# Shaping a minibinder against an Rpn family nuclease

The starting design is an 81-residue minibinder that lays one strand alongside a strand of its target, an Rpn family recombination-promoting nuclease/putative transposase from Cyanophyceae. All structures and binding outcomes here are computational estimates, and none has been measured.

Target sequence: MGETPKTALHRLISLAPNAWVQWVTGNPQVRASQLLDAEFQWISRESDVIVKASSPEHSEFLILNELQLRYDQNMPKRMRNYVALAEEKYNLSAYPVLINILPPPATVTIVDPFGELKIKN

Starting binder: GAAEREYMGKRVRIRVADVYVNDDGIVVIEVESNQEIDDKEEFNYLFGSLLRDEYGFEVDEELFEDLKRRAEEVARRRAAQ

In silico complex, binder last:
């Protein structure tokens, strides 16, 4: 059984694929059916993970997911390239999703952006 | 909401700060944390916990435990260096 090692994001999305696709699309009728190979042999590049999904209003389409732990100003160009490659490989329209993490605030001991930090009593 | 948990001796708070569609048509999920998260396995555990606890994802428990084990392995390797 020769499977490519899974990316970290693939494992995250695998926790609850239907909930994921419903959340990122904002549509509770969307269903995930399959996590697809995101390797693109022609340019030796890969996306993090592709999920094939469907809804009553659309036939099958792709959700193409990327995780960025640090800001990358080239992200829009890279995502456009991945969309084009995925659409060519799978002959389905692609819906790109980016998860971007922000750095923590420099000073947080008194100000709580989550509303859950407490000043010592 | 935000999720809070003890992780590697620190209290970590994580939340989704914004979800929007940018000018290129990309759905962007902006995530904030009170701690720096620079490893994808650690992010997976913390963000997966947020999705379960605050967004009601009914997660596969065996896969979730695997995420936790992977995150803890990263932390052990970092502590050993």
């Amino acid at each position: 059984m020769g499977e490519t090692p899974k990316t970290a994001l693939h494992r995250l999305i695998s926790l609850a694929p239907n909930a994921w696709v419903q959340w990122v699309t904002g549509n509770p009728q969307v269903r995930a059916s399959q996590l697809l190979d995101a390797e693109f042999q022609w340019i030796s590049r890969e996306s993090d993970v592709i999920v094939k999904a469907s809804s009553p209003e659309h036939s099958e389409f792709l959700i193409l997911n990327e995780l960025q732990l640090r800001y990358d100003q080239n992200m829009p160009k890279r995502m456009r390239n991945y969309v084009a490659l995925a659409e060519e490989k799978y002959n389905l329209s692609a819906y790109p999703v980016l998860i971007n993490i922000l750095p923590p605030p420099a000073t947080v001991t008194i100000v709580d952006p989550f509303g859950e930090l407490k000043i010592k009593n | 909401g935000a999720a809070e948990r003890e992780y590697m001796g620190k209290r970590v708070r994580i939340r989704v700060a914004d979800v929007y569609v940018n000018d290129d048509g990309i759905v962007v999920i902006e995530v904030e944390s009170n701690q720096e998260i620079d490893d994808k396995e650690e992010f997976n555990y913390l963000f997966g916990s947020l999705l379960r606890d605050e967004y009601g994802f009914e997660v596969d428990e065996e896969l979730f435990e695997d995420l936790k084990r992977r995150a803890e392995e990263v932390a052990r390797r970092r502590a050993a260096q």

The binder's third strand forms backbone hydrogen bonds with target Pro96, Leu98, Asn100 and Leu102. Its first helix covers a hydrophobic surface including target Leu12, Trp20 and Trp23, while the following loop and second helix surround target Leu15. Every mutation is in the binder, and each mutant is compared with its parent, the best design so far.

## The binder's strands

Q: What happens with Asn22 to Asp, Val27 to Pro and Arg70 to Glu?

A: The modelled interface is essentially unchanged, so the parent stays. Glu70 replaces a like-charge encounter with a salt bridge to target Arg11, but binder Glu41 loses its own bridge there. Proline, lacking an amide hydrogen, gives up the backbone bond to target Pro96. Gains and losses may cancel.

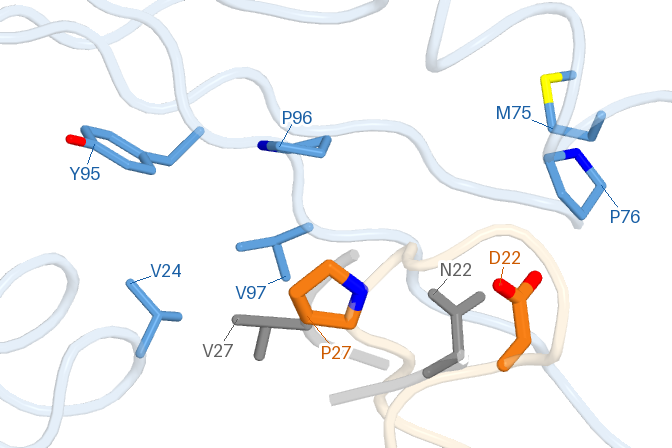
Val27 to Pro and Asn22 to Asp near target Pro76 and Pro96, with old side chains gray, new ones orange and target residues blue. Throughout, dashed lines are the polar contacts of just the one model drawn; a bond that most other predictions lack is treated as absent in the text.

Q: What about Ile14 to Trp?

A: The modelled interface deteriorates. Isoleucine only grazes target Phe114, and the mutant cannot be placed reliably, so contacts offer no explanation.

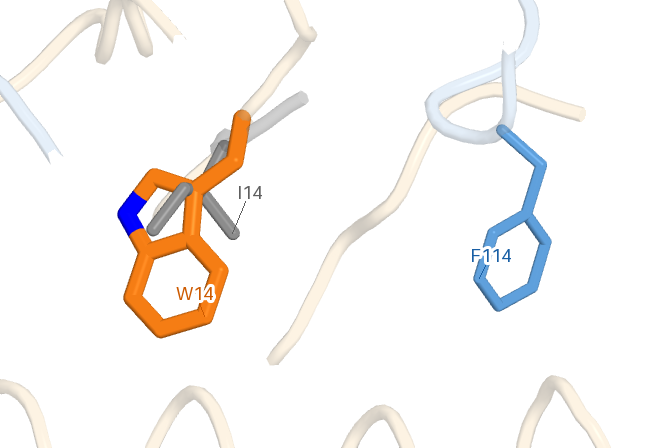
Ile14 to Trp beside target Phe114.

Q: How does Val27 to Leu fare?

A: It improves the modelled interface and is carried forward. Leucine keeps the backbone bonds and the packing on target Val97, and also reaches target Val24. Its extra length probably buries more hydrophobic surface.

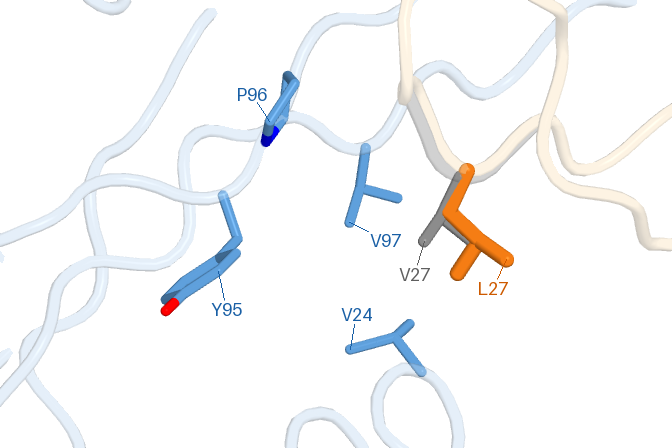
Val27 to Leu near target Val24 and Val97.

## The first helix and its surroundings

Q: What follows from Glu36 to Pro, Asn44 to Val and Val59 to Gln?

A: The modelled interface deteriorates sharply. Position 44 trades a hydrogen bond to target Ala8's backbone for packing on target Leu12. Pro36 still meets target Pro104, and Gln59 puts a polar group against target Leu15, where valine seems better suited. No single cause is isolated.

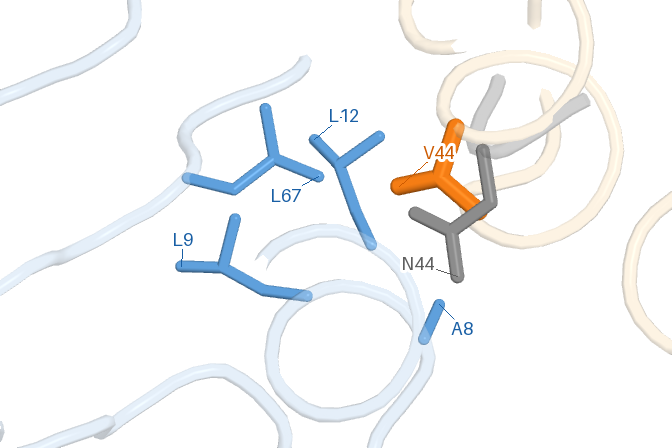
Asn44 to Val near target Ala8 and Leu12.

Q: Suppose we combine Leu27 to Val, Lys40 to Tyr and Asn44 to Phe?

A: A large deterioration follows in the modelled interface. Hydrogen bonds to target Ser47 and Ala8 disappear, as does contact with target Val24. The new rings find packing, but binder Phe43 loses target Leu67, Leu69 and Ile99, suggesting that they crowd it out.

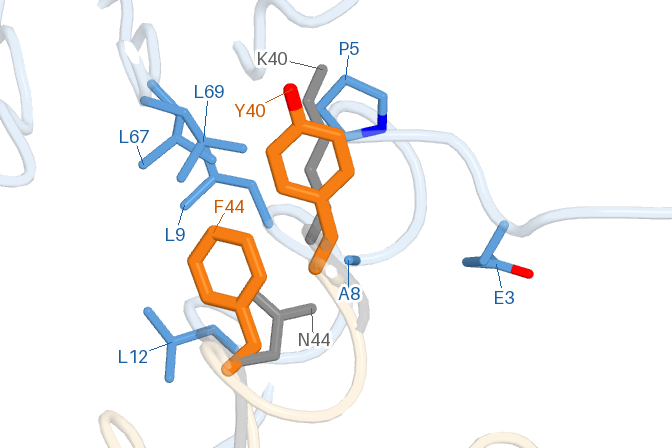
Lys40 to Tyr and Asn44 to Phe among target Pro5, Ala8, Leu12 and Leu67.

Q: And Gly25 to Val, Glu30 to Thr and Asn44 to Tyr?

A: The modelled interface deteriorates badly, leaving no dependable placement. In the parent, these positions lie by target Pro96, Leu102 and Ala8, respectively. A ring at 44 may again be too bulky, though the other mutations could contribute.

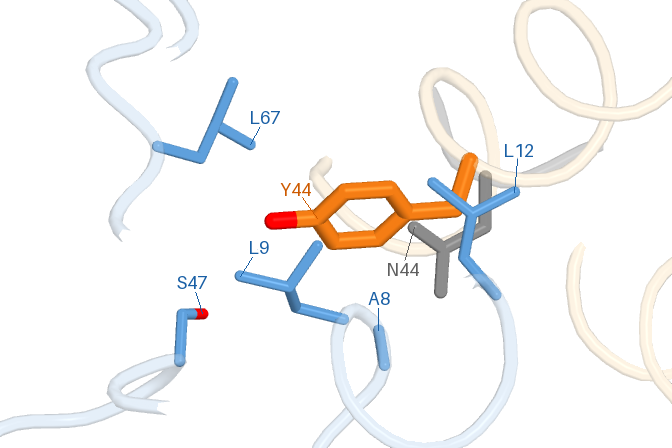
Asn44 to Tyr near target Ala8, Leu12 and Leu67.

Q: What comes of Met8 to Leu, Val28 to Arg and Phe43 to Tyr?

A: The modelled interface improves, making this the parent. Where valine scarcely reached the target, Arg28 packs on target Tyr71 and hydrogen-bonds to target Asn100. Position 8 makes no lasting contact either way, and Tyr43 loses target Ile99. Arginine is thus a plausible contributor, but is not tested alone.

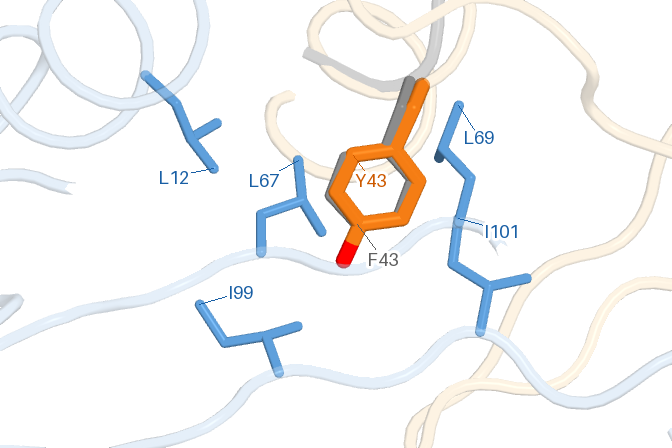
Phe43 to Tyr among target Leu67, Leu69, Ile99 and Ile101.

Q: Where do Lys40 to Arg, Glu41 to Gln and Phe64 to Glu lead?

A: The modelled interface deteriorates steeply. Arg40 gains a salt bridge to target Asp48, but neutral Gln41 loses the one to target Arg11, and Glu64 abandons target Leu15. The new charge pair apparently cannot repay these losses.

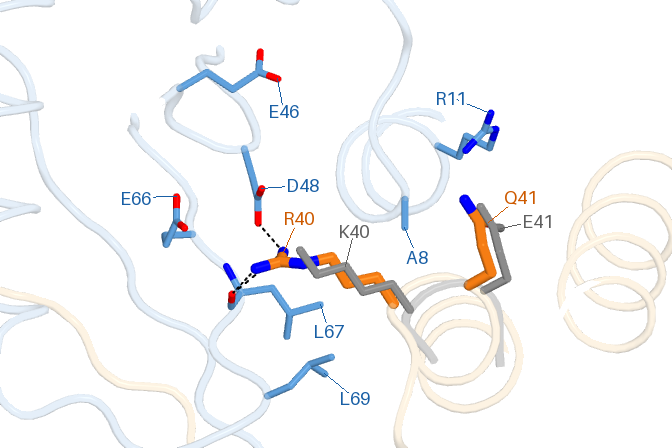
Lys40 to Arg and Glu41 to Gln near target Arg11, Asp48 and Leu67.

Q: What about Ile26 to Val, Tyr43 to Phe and Asn44 to Val?

A: Together they improve the modelled interface, and all are kept. Val26 retains isoleucine's partners, Phe43 regains target Ile99, and Val44 exchanges a hydrogen bond for packing on target Leu12. A closer hydrophobic fit may explain the gain. Val44 also appeared in a much poorer mutant, so its company seems to matter.

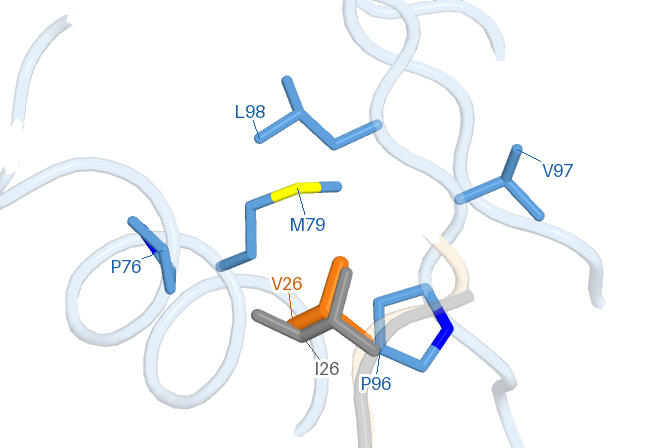
Ile26 to Val among target Pro76, Met79, Pro96 and Leu98.

## The paired strand and the rim

Q: How do Glu30 to Asn, Phe64 to Trp and Arg70 to Met fare?

A: The modelled interface deteriorates greatly. Positions 30 and 64 keep target Leu102 and Leu15, respectively, while Met70 largely withdraws from target Arg11. Packing also slips along the binder's third strand, for reasons the contacts leave unclear.

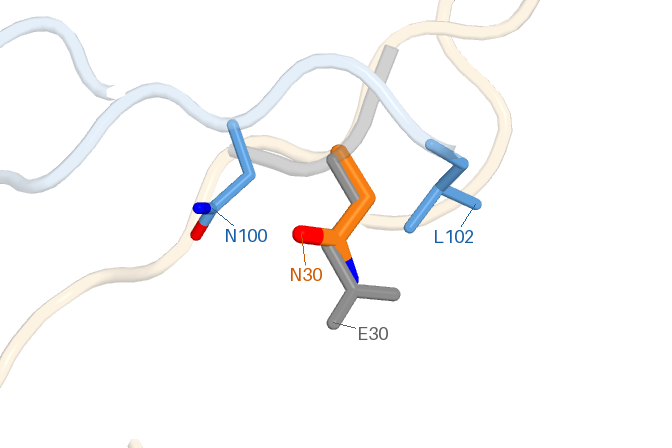
Glu30 to Asn beside target Asn100 and Leu102.

Q: What does Glu36 to Pro do alone?

A: The modelled interface deteriorates. A faint contact with target Pro104 vanishes, and binder Arg28 loses target Tyr71. Proline may restrict the loop unfavorably, which could also have contributed when it appeared earlier.

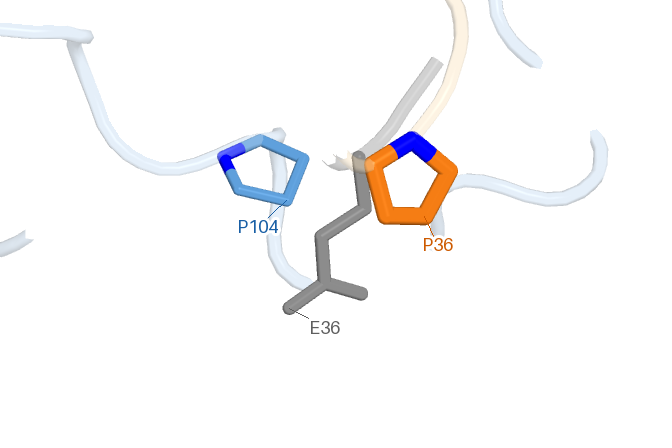
Glu36 to Pro beside target Pro104.

Q: And Leu27 to Phe?

A: Here the modelled interface deteriorates sharply. Phenylalanine keeps the backbone bonds and still touches target Val24 and Val97, while binder Lys40 loses its bond to target Ser47. These contacts explain little, though the rigid ring may fit less comfortably than leucine.

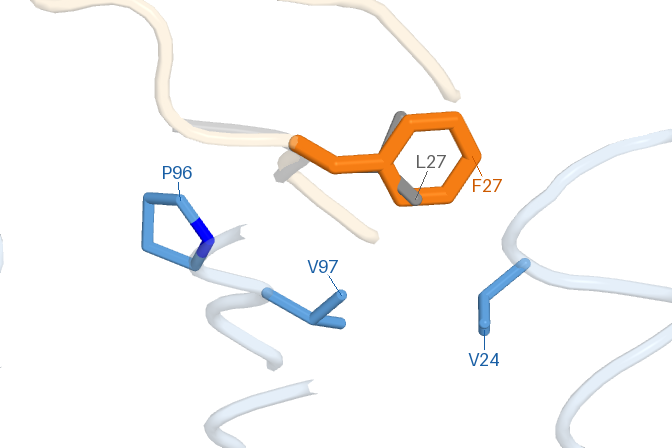
Leu27 to Phe near target Val24 and Val97.

## Around the target's tryptophans

Q: What happens with Arg28 to His, Ile29 to Phe and Phe47 to Leu?

A: The modelled interface deteriorates severely. His28 loses target Tyr71 and Asn100, Phe29 shifts from target Trp20 toward target Val24, and Leu47 reaches neither tryptophan. Uncovering these broad aromatic surfaces is probably costly.

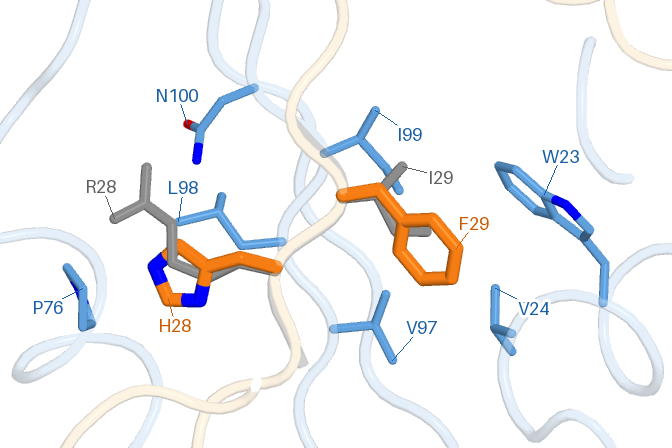
Ile29 to Phe and Arg28 to His near target Trp23, Val24, Leu98 and Asn100.

Q: Suppose we take Val16 to His, Ile29 to Val and Val59 to Met?

A: The modelled interface deteriorates heavily, and the binder's position becomes uncertain. The parent's Val16 and Ile29 both touch target Trp23, and its Val59 meets target Leu15. Added polarity at 16 and shorter reach at 29 might loosen that packing.

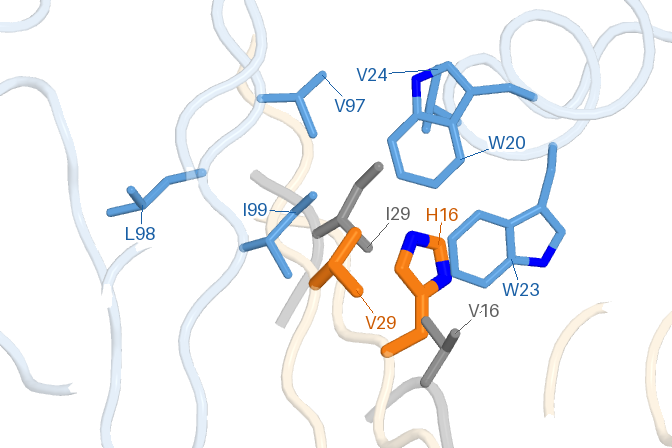
Ile29 to Val and Val16 to His near target Trp20, Trp23 and Ile99.

Q: What of Val16 to Asn, Leu51 to Tyr and Val59 to Leu?

A: Again the modelled interface deteriorates greatly, with no trustworthy arrangement to inspect. Val16 and Leu51 offered nonpolar surfaces to the target's tryptophan patch, which may suit an amide or a bulky phenol poorly. The effect of Leu59 is unresolved.

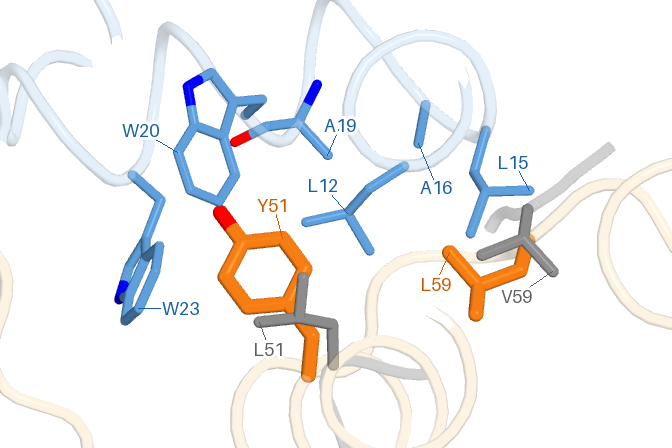
Leu51 to Tyr and Val59 to Leu, laid onto the parent's pose, near target Leu15, Trp20 and Trp23.

Q: How about Gly25 to Lys, Leu51 to Tyr and Arg70 to Met?

A: The modelled interface deteriorates drastically, and no reliable pose emerges. The original residues lie by target Pro96, the tryptophans and Arg11, respectively. Tyr51 and Met70 each recur from poor mutants, but neither is isolated, and lysine may not fit where glycine sat.

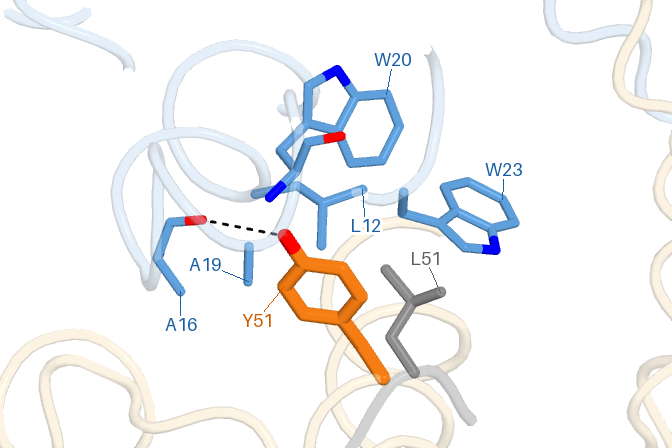
Leu51 to Tyr near target Leu12, Trp20 and Trp23.

## The whole interface

The best design carries Met8 to Leu, Ile26 to Val, Val27 to Leu, Val28 to Arg and Asn44 to Val. Its modelled interface is confidently predicted and much improved over the start.

Final binder: GAAEREYLGKRVRIRVADVYVNDDGVLRIEVESNQEIDDKEEFVYLFGSLLRDEYGFEVDEELFEDLKRRAEEVARRRAAQ

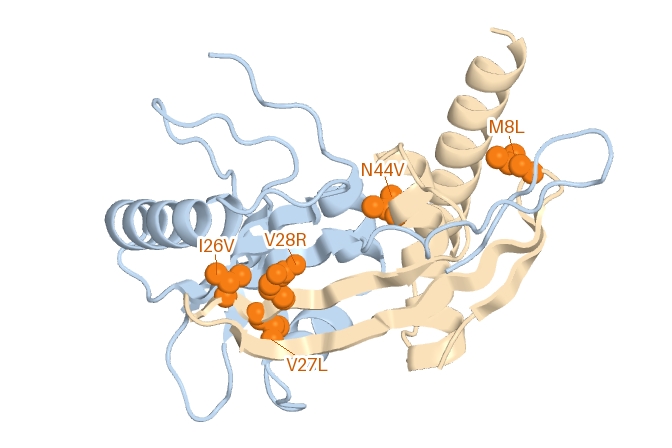
The final complex, with the target pale blue, the binder pale orange and side chains that differ from the start as orange spheres.

The predictions favor a binder strand paired through positions 27, 29 and 31 with the target stretch from Pro96 to Leu102. Leucine at 27, reaching target Val24, has the clearest support. Arginine at 28 appears to suit target Tyr71 and Asn100.

Alongside, they favor nonpolar cover: binder Val16, Ile29, Phe47 and Leu51 on the target's tryptophans, Phe43 on target Ile99 and Ile101, compact Val44 on target Ala8 and Leu12, and Val59 and Phe64 on target Leu15. Binder Lys40 and Glu41 add polar links to target Ser47 and Arg11.

They disfavor tryptophan at binder position 14, phenylalanine at 27 and proline at 36. Less certainly, since these mutations came in groups, they also argue against rings at 44, polar residues at 16 and tyrosine at 51.